Engineer: The surface this minibinder covers combines several helices, the N-terminal stretch and a nearby loop of zebrafish EEF1A lysine methyltransferase 1.

The target sequence is: MSQFWYSEETASRLAEELLQQAGEHGRIACLSAPSVYQKLKQLESVRSDGVSAVLLEFDRRFAAYGDEFVFYDYNNPLCLPEDLLPQSFDIVIADPPYLSEECLSKVTLTVKHLTKGKILLCTGAIMEEHAGKLLDLKMCSFLPRHNHNLANEFRCYVNYESRLLS

The 86-residue starting binder is: MNPNSPAGRRHLRRLAKSYRIILIAFVLNVFIATDYYQEKFAAMRASGEATPEDFAQAAADHQEELNDLIEKFADSLKELKKKLAQ

Structure prediction before any mutation:
């Protein structure tokens, strides 16, 4: 598939988790997670909580979303617009494009720069040790699912207590 | 509700924004999928290693992704239509 699409149930669960953790007037950063960002925008019409989201993504075609789009290349993890102030996001969701320590280490720099504290990482099960070592994350019992991918080797990792993902 | 009232006009603007967001997601994702498979087919032709079965599978994967996008778009429009009836 051209994009690794989360199932509708997974995208909804992750979006609701982010909304719950961000709280009223909270800010969410979607790092390389366009399907979750799109779900958040879809839910915007039924919300009155003042929550906002930013999409950080390599594919510049997502600039169609306007000012909420930020071009992001994990090889330049701290090359970000000045108006993305450090530690200004209530929660960051990250879905690194590669299952490697190199990619996760670079993404870690970006995540730590952006978050006030809360992190939701979606990556392979094989990355559990690295997620713990680099970001002090623990695996959730919730298993994310992608469309048409029967070999589900992906997990969610958080550094906070989550009701929806346990 | 009265669509000519200030509250009615704000409601209609929110629904129009929701429709625009739905359309952007659909059109953007269709273009991304189309470009991906065009590049995949070109790479498969250039490799000289792809079988007729490989081409058939890639075409089926493309159609399946398009069907998923169309279904998601249709579902989103159904939800928006419900809000217009309110």
């Amino acid at each position: 598939m051209s994009q690794f699409w989360y199932s509708e149930e997974t995208a909804s669960r992750l979006a609701e988790e982010l909304l719950q953790q961000a709280g009223e007037h909270g800010r969410i950063a979607c790092l390389s997670a366009p399907s979750v960002y799109q779900k958040l925008k879809q839910l915007e019409s039924v919300r009155s909580d003042g929550v906002s989201a930013v999409l950080l993504e390599f594919d510049r075609r997502f600039a169609a979303y306007g000012d909420e789009f930020v071009f992001y290349d994990y090889n330049n993890p701290l090359c970000l617009p000045e108006d993305l102030l450090p530690q200004s996001f209530d929660i960051v969701i990250a879905d690194p494009p590669y299952l490697s320590e190199e990619c996760l280490s670079k993404v870690t720099l970006t995540v730590k720069h952006l978050t006030k504290g809360k992190i939701l990482l979606c990556t392979g099960a094989i990355m559990e040790e690295h997620a713990g070592k680099l970001l002090d994350l623990k695996m959730c019992s919730f298993l994310p699912r992608h469309n048409h991918n029967l070999a589900n080797e992906f997990r969610c990792y958080v550094n906070y207590e989550s009701r929806l993902l346990s | 509700m009265n669509p000519n009232s200030p509250a009615g006009r704000r409601h209609l603007r929110r629904l129009a924004k929701s429709y625009r967001i739905i359309l952007i997601a659909f059109v953007l994702n269709v273009f991304i999928a189309t470009d991906y498979y065009q590049e995949k087919f070109a790479a498969m032709r250039a490799s000289g290693e792809a079988t007729p079965e490989d081409f058939a599978q890639a075409a089926a994967d493309h159609q399946e992704e398009l069907n998923d996008l169309i279904e998601k778009f249709a579902d989103s429009l159904k939800e928006l239509k419900k809000k217009l009836a309110q």

How do they meet?

Analyst: Every structure and outcome here is computed rather than measured. The binder's first helix lays Ile21, Ile24, Leu28 and Ile32 across target Lys41, Tyr65, Arg61 and Phe62. Its second helix adds polar contacts, including a salt bridge from Lys72 to target Glu8.

Engineer: How does a candidate with the binder swaps Glu65→Tyr/Asp68→Leu compare with the start?

Analyst: It is superior by the score and becomes the running best. On the second helix, position 65 trades hydrogen bonds to target Ser2 and Trp5 for packing against Trp5, while position 68 leaves target His148 for Asn147. Added nonpolar contact may help, though neither swap can be credited alone.

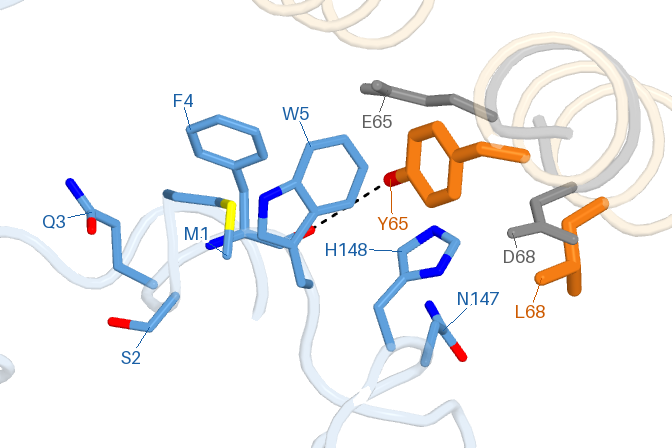
Glu65→Tyr/Asp68→Leu near target Trp5, Asn147 and His148, with old side chains gray, new ones orange and target residues blue. These views use one predicted model apiece and draw its polar contacts as dashes; the text follows the consensus of the predictions, so the two can differ.

Engineer: Building on that, what about Tyr65→Glu/Ser76→Phe?

Analyst: The modelled interaction gets weaker, so neither swap is kept. Glu65 regains its hydrogen bonds, and Phe76 rests on target Gln42, which serine only grazes. However, the binder shifts and Lys72 loses its salt bridge to target Glu8, which may outweigh those gains.

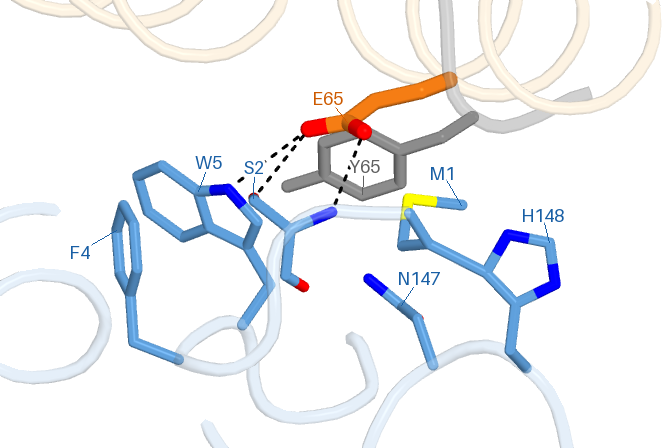
Tyr65→Glu beside target Met1, Ser2 and Trp5.

Engineer: And Ile21→Val/Ile32→Phe/Pro52→Asp/Ala56→Glu?

Analyst: That candidate is inferior by the score. Phe32 keeps isoleucine's partners and adds target Met1, Asp59 and Arg61, while Val21 still meets target Lys41. Positions 52 and 56 make no lasting contact. Binder Ala25 loses target Gln38, but the contacts identify no clear cause.

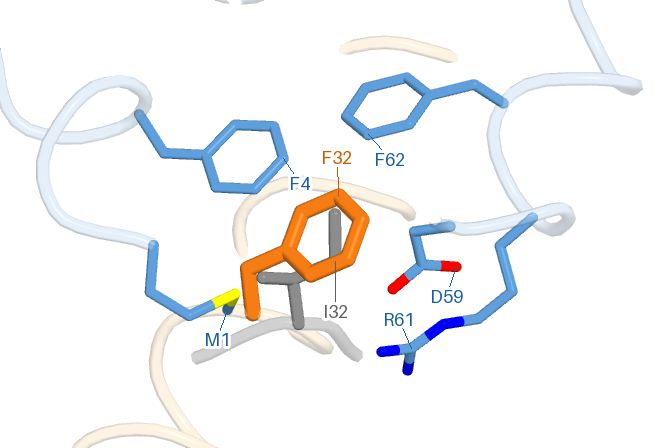
Ile32→Phe among target Phe4, Asp59, Arg61 and Phe62.

Engineer: What does Ser18→Met/Ala25→Asp do?

Analyst: It is predicted to boost binding, and both swaps carry forward. Met18 packs against target Ser45 in place of serine's hydrogen bond. Asp25 keeps alanine's contact with target Gln38 and adds hydrogen bonds to target Gln42 and Tyr65. A short carboxylate plausibly suits those donors, although methionine may contribute too.

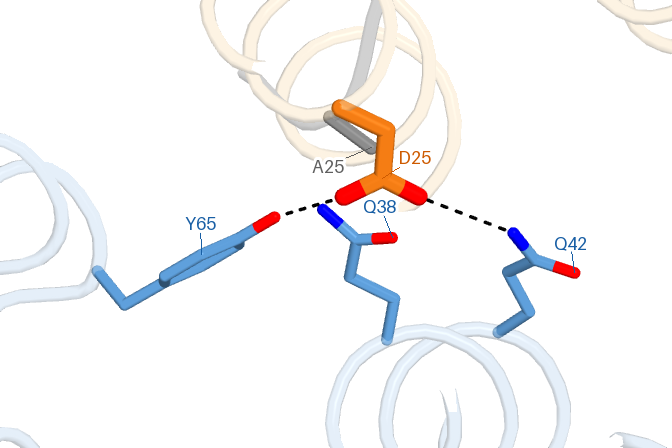
Ala25→Asp with target Gln38, Gln42 and Tyr65.

Engineer: How does Tyr65→Trp/Lys83→Thr fare?

Analyst: By the score, it is inferior. The larger ring stays on target Trp5 and exchanges Asn147 for Phe4 and His148, while Thr83 loses lysine's faint touch on target Val46. First-helix contacts with target Ser45, Ala64 and Tyr65 drop away, so accommodating tryptophan may carry a cost elsewhere.

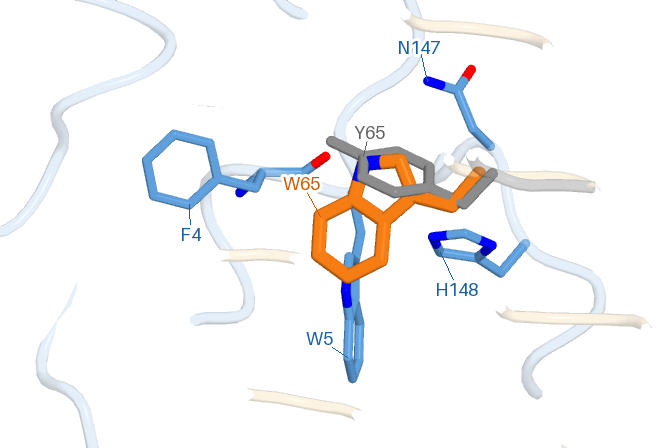
Tyr65→Trp near target Phe4, Trp5 and His148.

Engineer: What about Arg14→His/Phe41→Leu/Tyr65→Glu/Glu71→Arg?

Analyst: The modelled interaction gets stronger, making this the running best. His14 leans on target Ser45, where arginine bonds to the backbone. Position 65 gives up target Trp5 and Asn147 for a hydrogen bond to His148, and binder Phe31 gains target Arg61. Leu41 and Arg71 have no steady partners. Tyr65→Glu also appears in an inferior candidate, so its own effect is unclear.

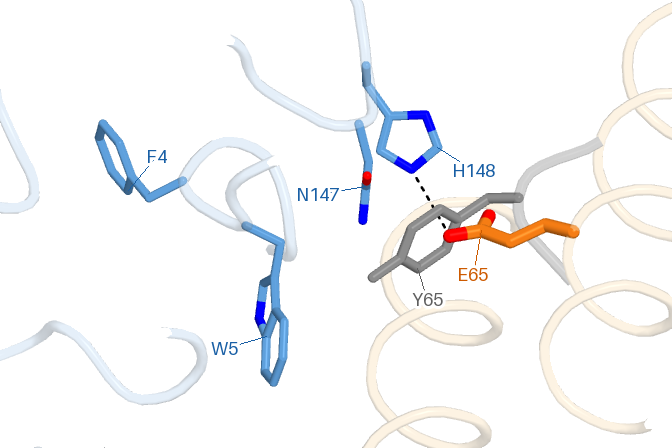
Tyr65→Glu alongside target Trp5, Asn147 and His148.

Engineer: From there, His14→Arg/Ile32→Phe?

Analyst: Predicted binding is about the same, and the running best stays. Arg14 bonds to the backbone of target Glu44 and Ser45, and Phe32 extends to target Asp59 and Arg61. Binder Lys72 loses its salt bridge, perhaps offsetting those additions.

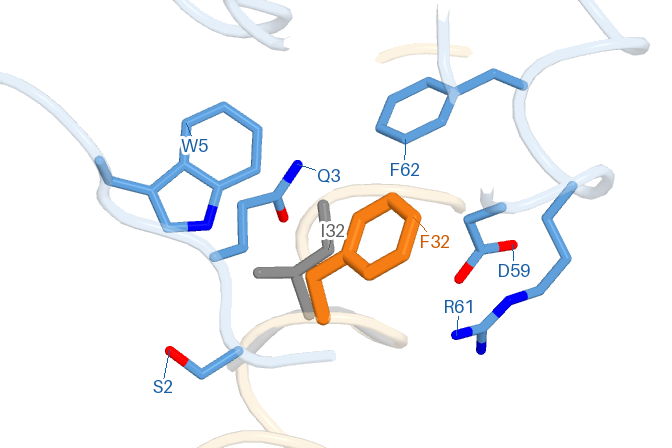
Ile32→Phe amid target Trp5, Asp59, Arg61 and Phe62.

Engineer: What happens with Met18→Leu/Arg20→Ile?

Analyst: The pair is predicted to diminish binding sharply. Leu18 still meets target Ser45, but isoleucine cannot replace arginine's hydrogen bond to the backbone of target Ala64. Packing on target Tyr65 and Arg61 also thins, suggesting that Arg20 helps seat the first helix.

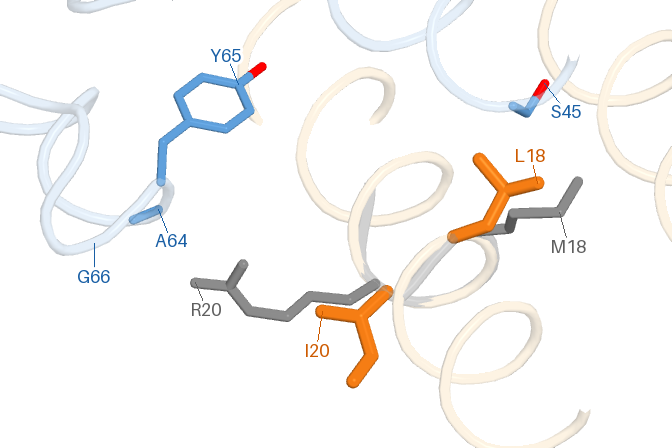
Met18→Leu/Arg20→Ile with target Ser45, Ala64 and Tyr65.

Engineer: And Ile32→Trp/Glu65→Asn?

Analyst: This one is inferior by the score. Asn65 preserves the hydrogen bond to target His148. Trp32 leaves target Phe62 and reaches Gln3, Pro34 and Ser35, while binder Arg20 and Ile21 lose their partners. The bulky ring may draw the helix away from its usual seat.

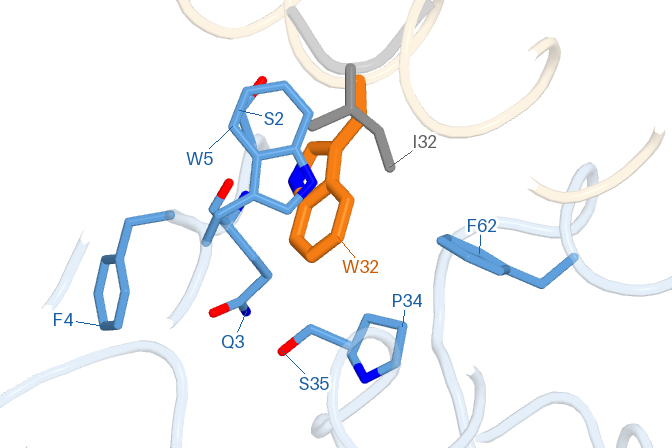
Ile32→Trp among target Gln3, Trp5, Pro34, Ser35 and Phe62.

Engineer: How about Asp25→Ala/Ile32→Ala?

Analyst: The modelled interaction gets much weaker. Ala25 cannot hydrogen-bond to target Gln42 or Tyr65, and Ala32 retains target Trp5 but loses Ser2 and Phe62. The binder's Lys72 salt bridge goes too. Removing polar and hydrophobic support together probably explains the large drop.

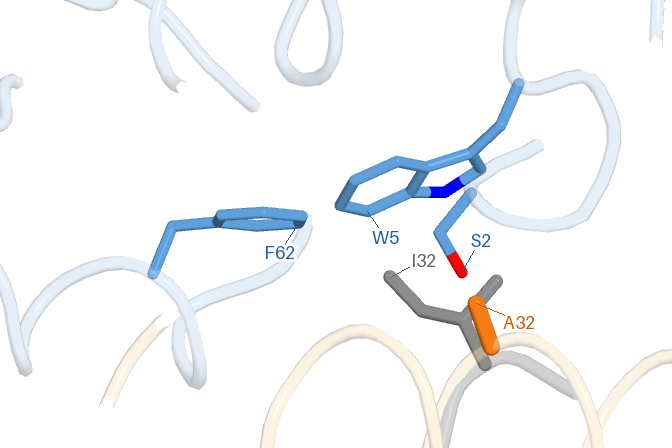
Ile32→Ala beside target Ser2, Trp5 and Phe62.

Engineer: What comes of Ile21→Phe/Ile24→Leu?

Analyst: It is far inferior by the score. Both positions still touch target Tyr65, with Phe21 adding Lys41 and Leu24 losing Ala64. The binder moves, and Arg20, Leu28 and Phe31 each lose a contact. Both swaps remain hydrophobic, so shape seems to matter here.

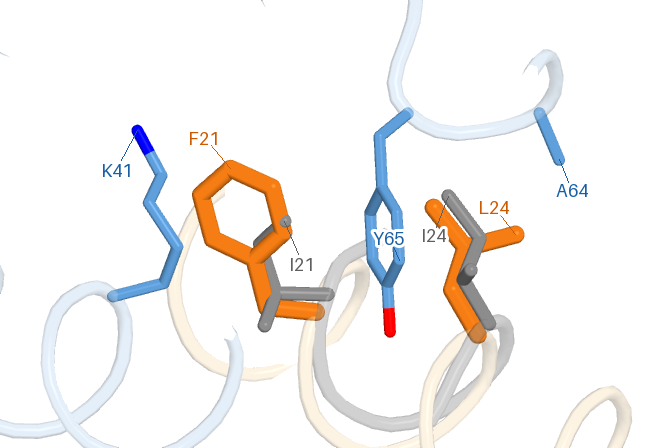
Ile21→Phe/Ile24→Leu near target Lys41, Ala64 and Tyr65.

Engineer: And Asn29→Tyr/Lys72→Tyr?

Analyst: Binding is predicted to diminish greatly. In the running best, Asn29 sits against target Trp5 and bonds to Gln38, while Lys72 pairs with target Glu8. Tyrosine offers neither a compact amide nor a positive charge, which may matter, but this candidate's placement is too uncertain to assign new contacts.

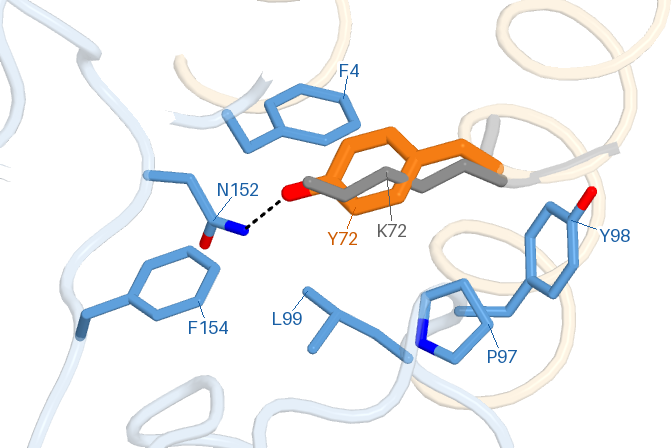
Lys72→Tyr, with the old binder overlaid on the new pose, near target Phe4, Tyr98 and Phe154.

Engineer: What does His14→Leu/Met18→Tyr give?

Analyst: The score is essentially level, so neither swap is adopted. Leu14 lets go of target Ser45, while Tyr18 keeps that contact and adds a hydrogen bond to target Glu44. Binder Ile21 and Phe31 lose packing, so gains and losses may cancel.

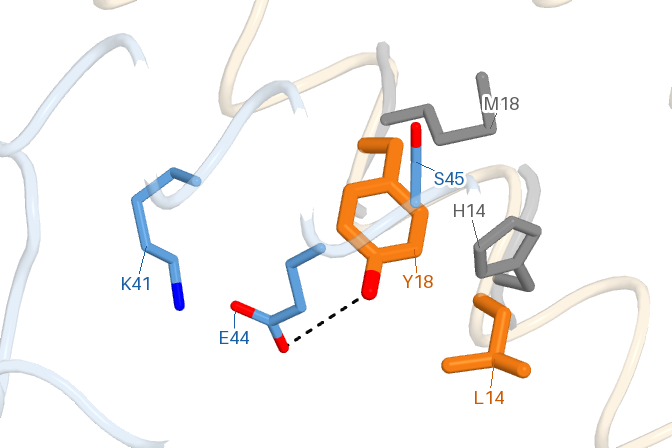
His14→Leu/Met18→Tyr beside target Lys41, Glu44 and Ser45.

Engineer: How does Asp25→Ser/Ile32→Ala compare?

Analyst: It is inferior to the running best by the score. Ser25 keeps the hydrogen bond to target Tyr65 but not Gln42, and Ala32 trades isoleucine's partners for target Phe4. The drop is smaller than with Asp25→Ala/Ile32→Ala, which differs only at 25, supporting the value of hydrogen bonding there.

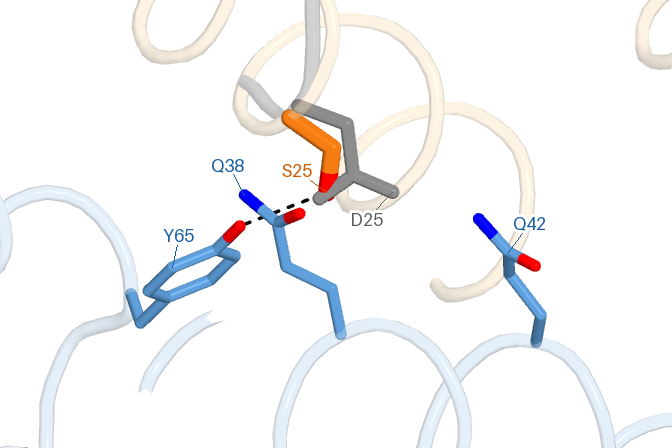
Asp25→Ser with target Gln38, Gln42 and Tyr65.

Engineer: What about Met18→Tyr/Ile21→Glu/Glu65→Leu/Lys72→Asn?

Analyst: The modelled interaction becomes far weaker, with no reliable binding position to inspect. The swaps put a charge where Ile21 meets target Tyr65 and remove the groups that bond to target His148 and Glu8. Any of these could contribute, whereas Tyr18 appears tolerated alongside Leu14.

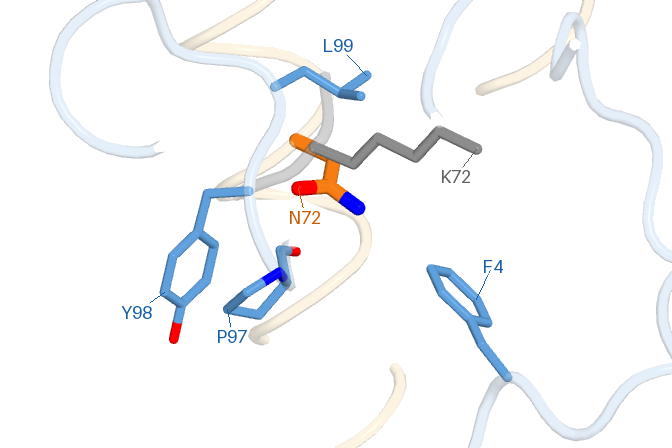
Lys72→Asn, with the old binder superimposed on the new pose, near target Phe4, Pro97, Tyr98 and Leu99.

Engineer: And His14→Asn/Asp25→Met/Phe31→Trp/Ile32→Tyr?

Analyst: By the score, that is far inferior. Tyr32 gains hydrogen bonds to target Ser2 and Asp59, Trp31 stays on target Arg61, and Asn14 only brushes target Ser45. Met25 lacks aspartate's hydrogen bonds, and binder Asn29 and Lys72 lose their polar links. Broader aromatic contact apparently cannot compensate.

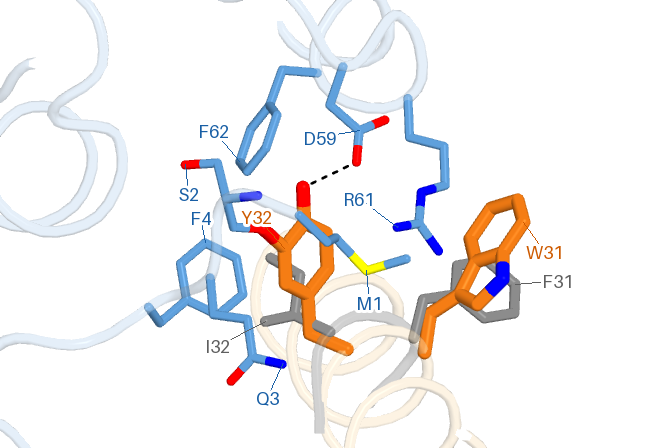
Phe31→Trp/Ile32→Tyr among target Ser2, Asp59, Arg61 and Phe62.

Engineer: What is the effect of Ala43→Gln/Glu64→Ala?

Analyst: Predicted binding is practically unchanged, and the running best stands. Neither position holds a steady target contact before or after, which fits that result.

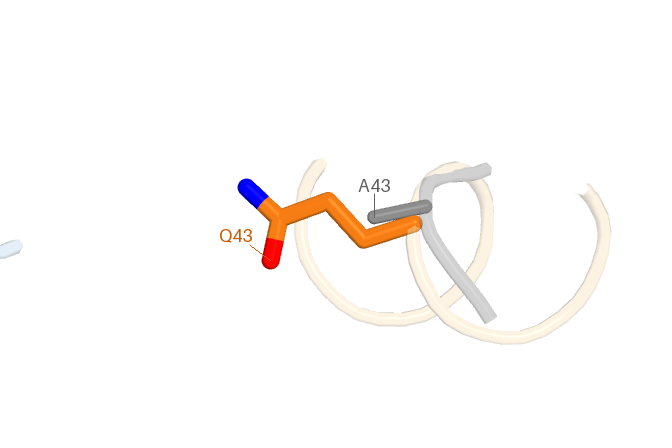
Ala43→Gln, with no target residue close enough to be drawn.

Engineer: How about Asp25→Tyr/Leu28→Ile?

Analyst: Those swaps are predicted to diminish binding substantially. Tyr25 touches target Gln38 without aspartate's bonds to Gln42 and Tyr65. Ile28 keeps target Phe62 and Tyr65 but loses Arg61, and binder Phe31 and Ile32 shed contacts too. The ring's bulk, the altered branching or both may disturb the fit.

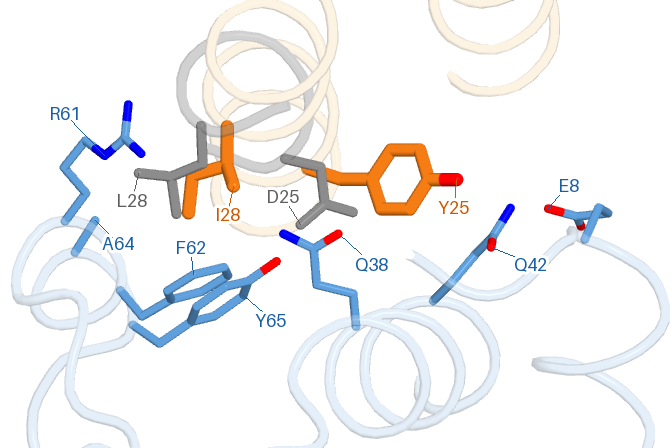
Asp25→Tyr/Leu28→Ile near target Gln38, Gln42, Arg61, Phe62 and Tyr65.

Engineer: Which candidate ranks highest overall?

Analyst: The one formed by Arg14→His/Phe41→Leu/Tyr65→Glu/Glu71→Arg, which also inherits Met18, Asp25 and Leu68. It is far superior to the start by the score, and its interface is confidently predicted.

Its sequence is: MNPNSPAGRRHLRHLAKMYRIILIDFVLNVFIATDYYQEKLAAMRASGEATPEDFAQAAADHQEELNLLIRKFADSLKELKKKLAQ

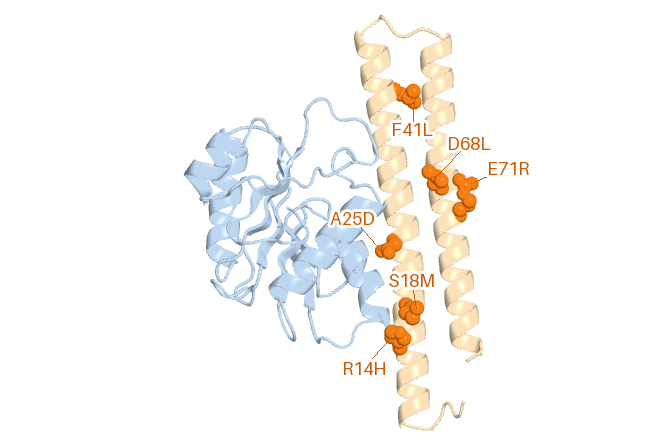
The whole final complex, with the target pale blue, the binder pale orange and side chains that differ from the start as orange spheres.

Engineer: So what does this target want from a binder?

Analyst: The predictions favor a closely fitted aliphatic face on the first helix, with Ile21, Ile24, Leu28 and Ile32 covering target Tyr65, Phe62 and Trp5. Within that face, they favor short polar side chains: Asp25 for target Gln42 and Tyr65, and Asn29 for target Gln38. Around it, Arg20 reaches the backbone of target Ala64, Asp35 pairs with target Arg61, Glu65 bonds to target His148, and Lys72 pairs with target Glu8. Binder positions 14, 18, 43 and 64 look more permissive.

Because the swaps come in groups, these individual preferences are inferences. The predictions argue against removing the polar links at 20, 25, 29 and 72, reshaping the side chains at 21, 24 and 28, or shrinking Ile32 to alanine. No candidate with an aromatic ring at 32 is superior either, even though those rings touch more of the target.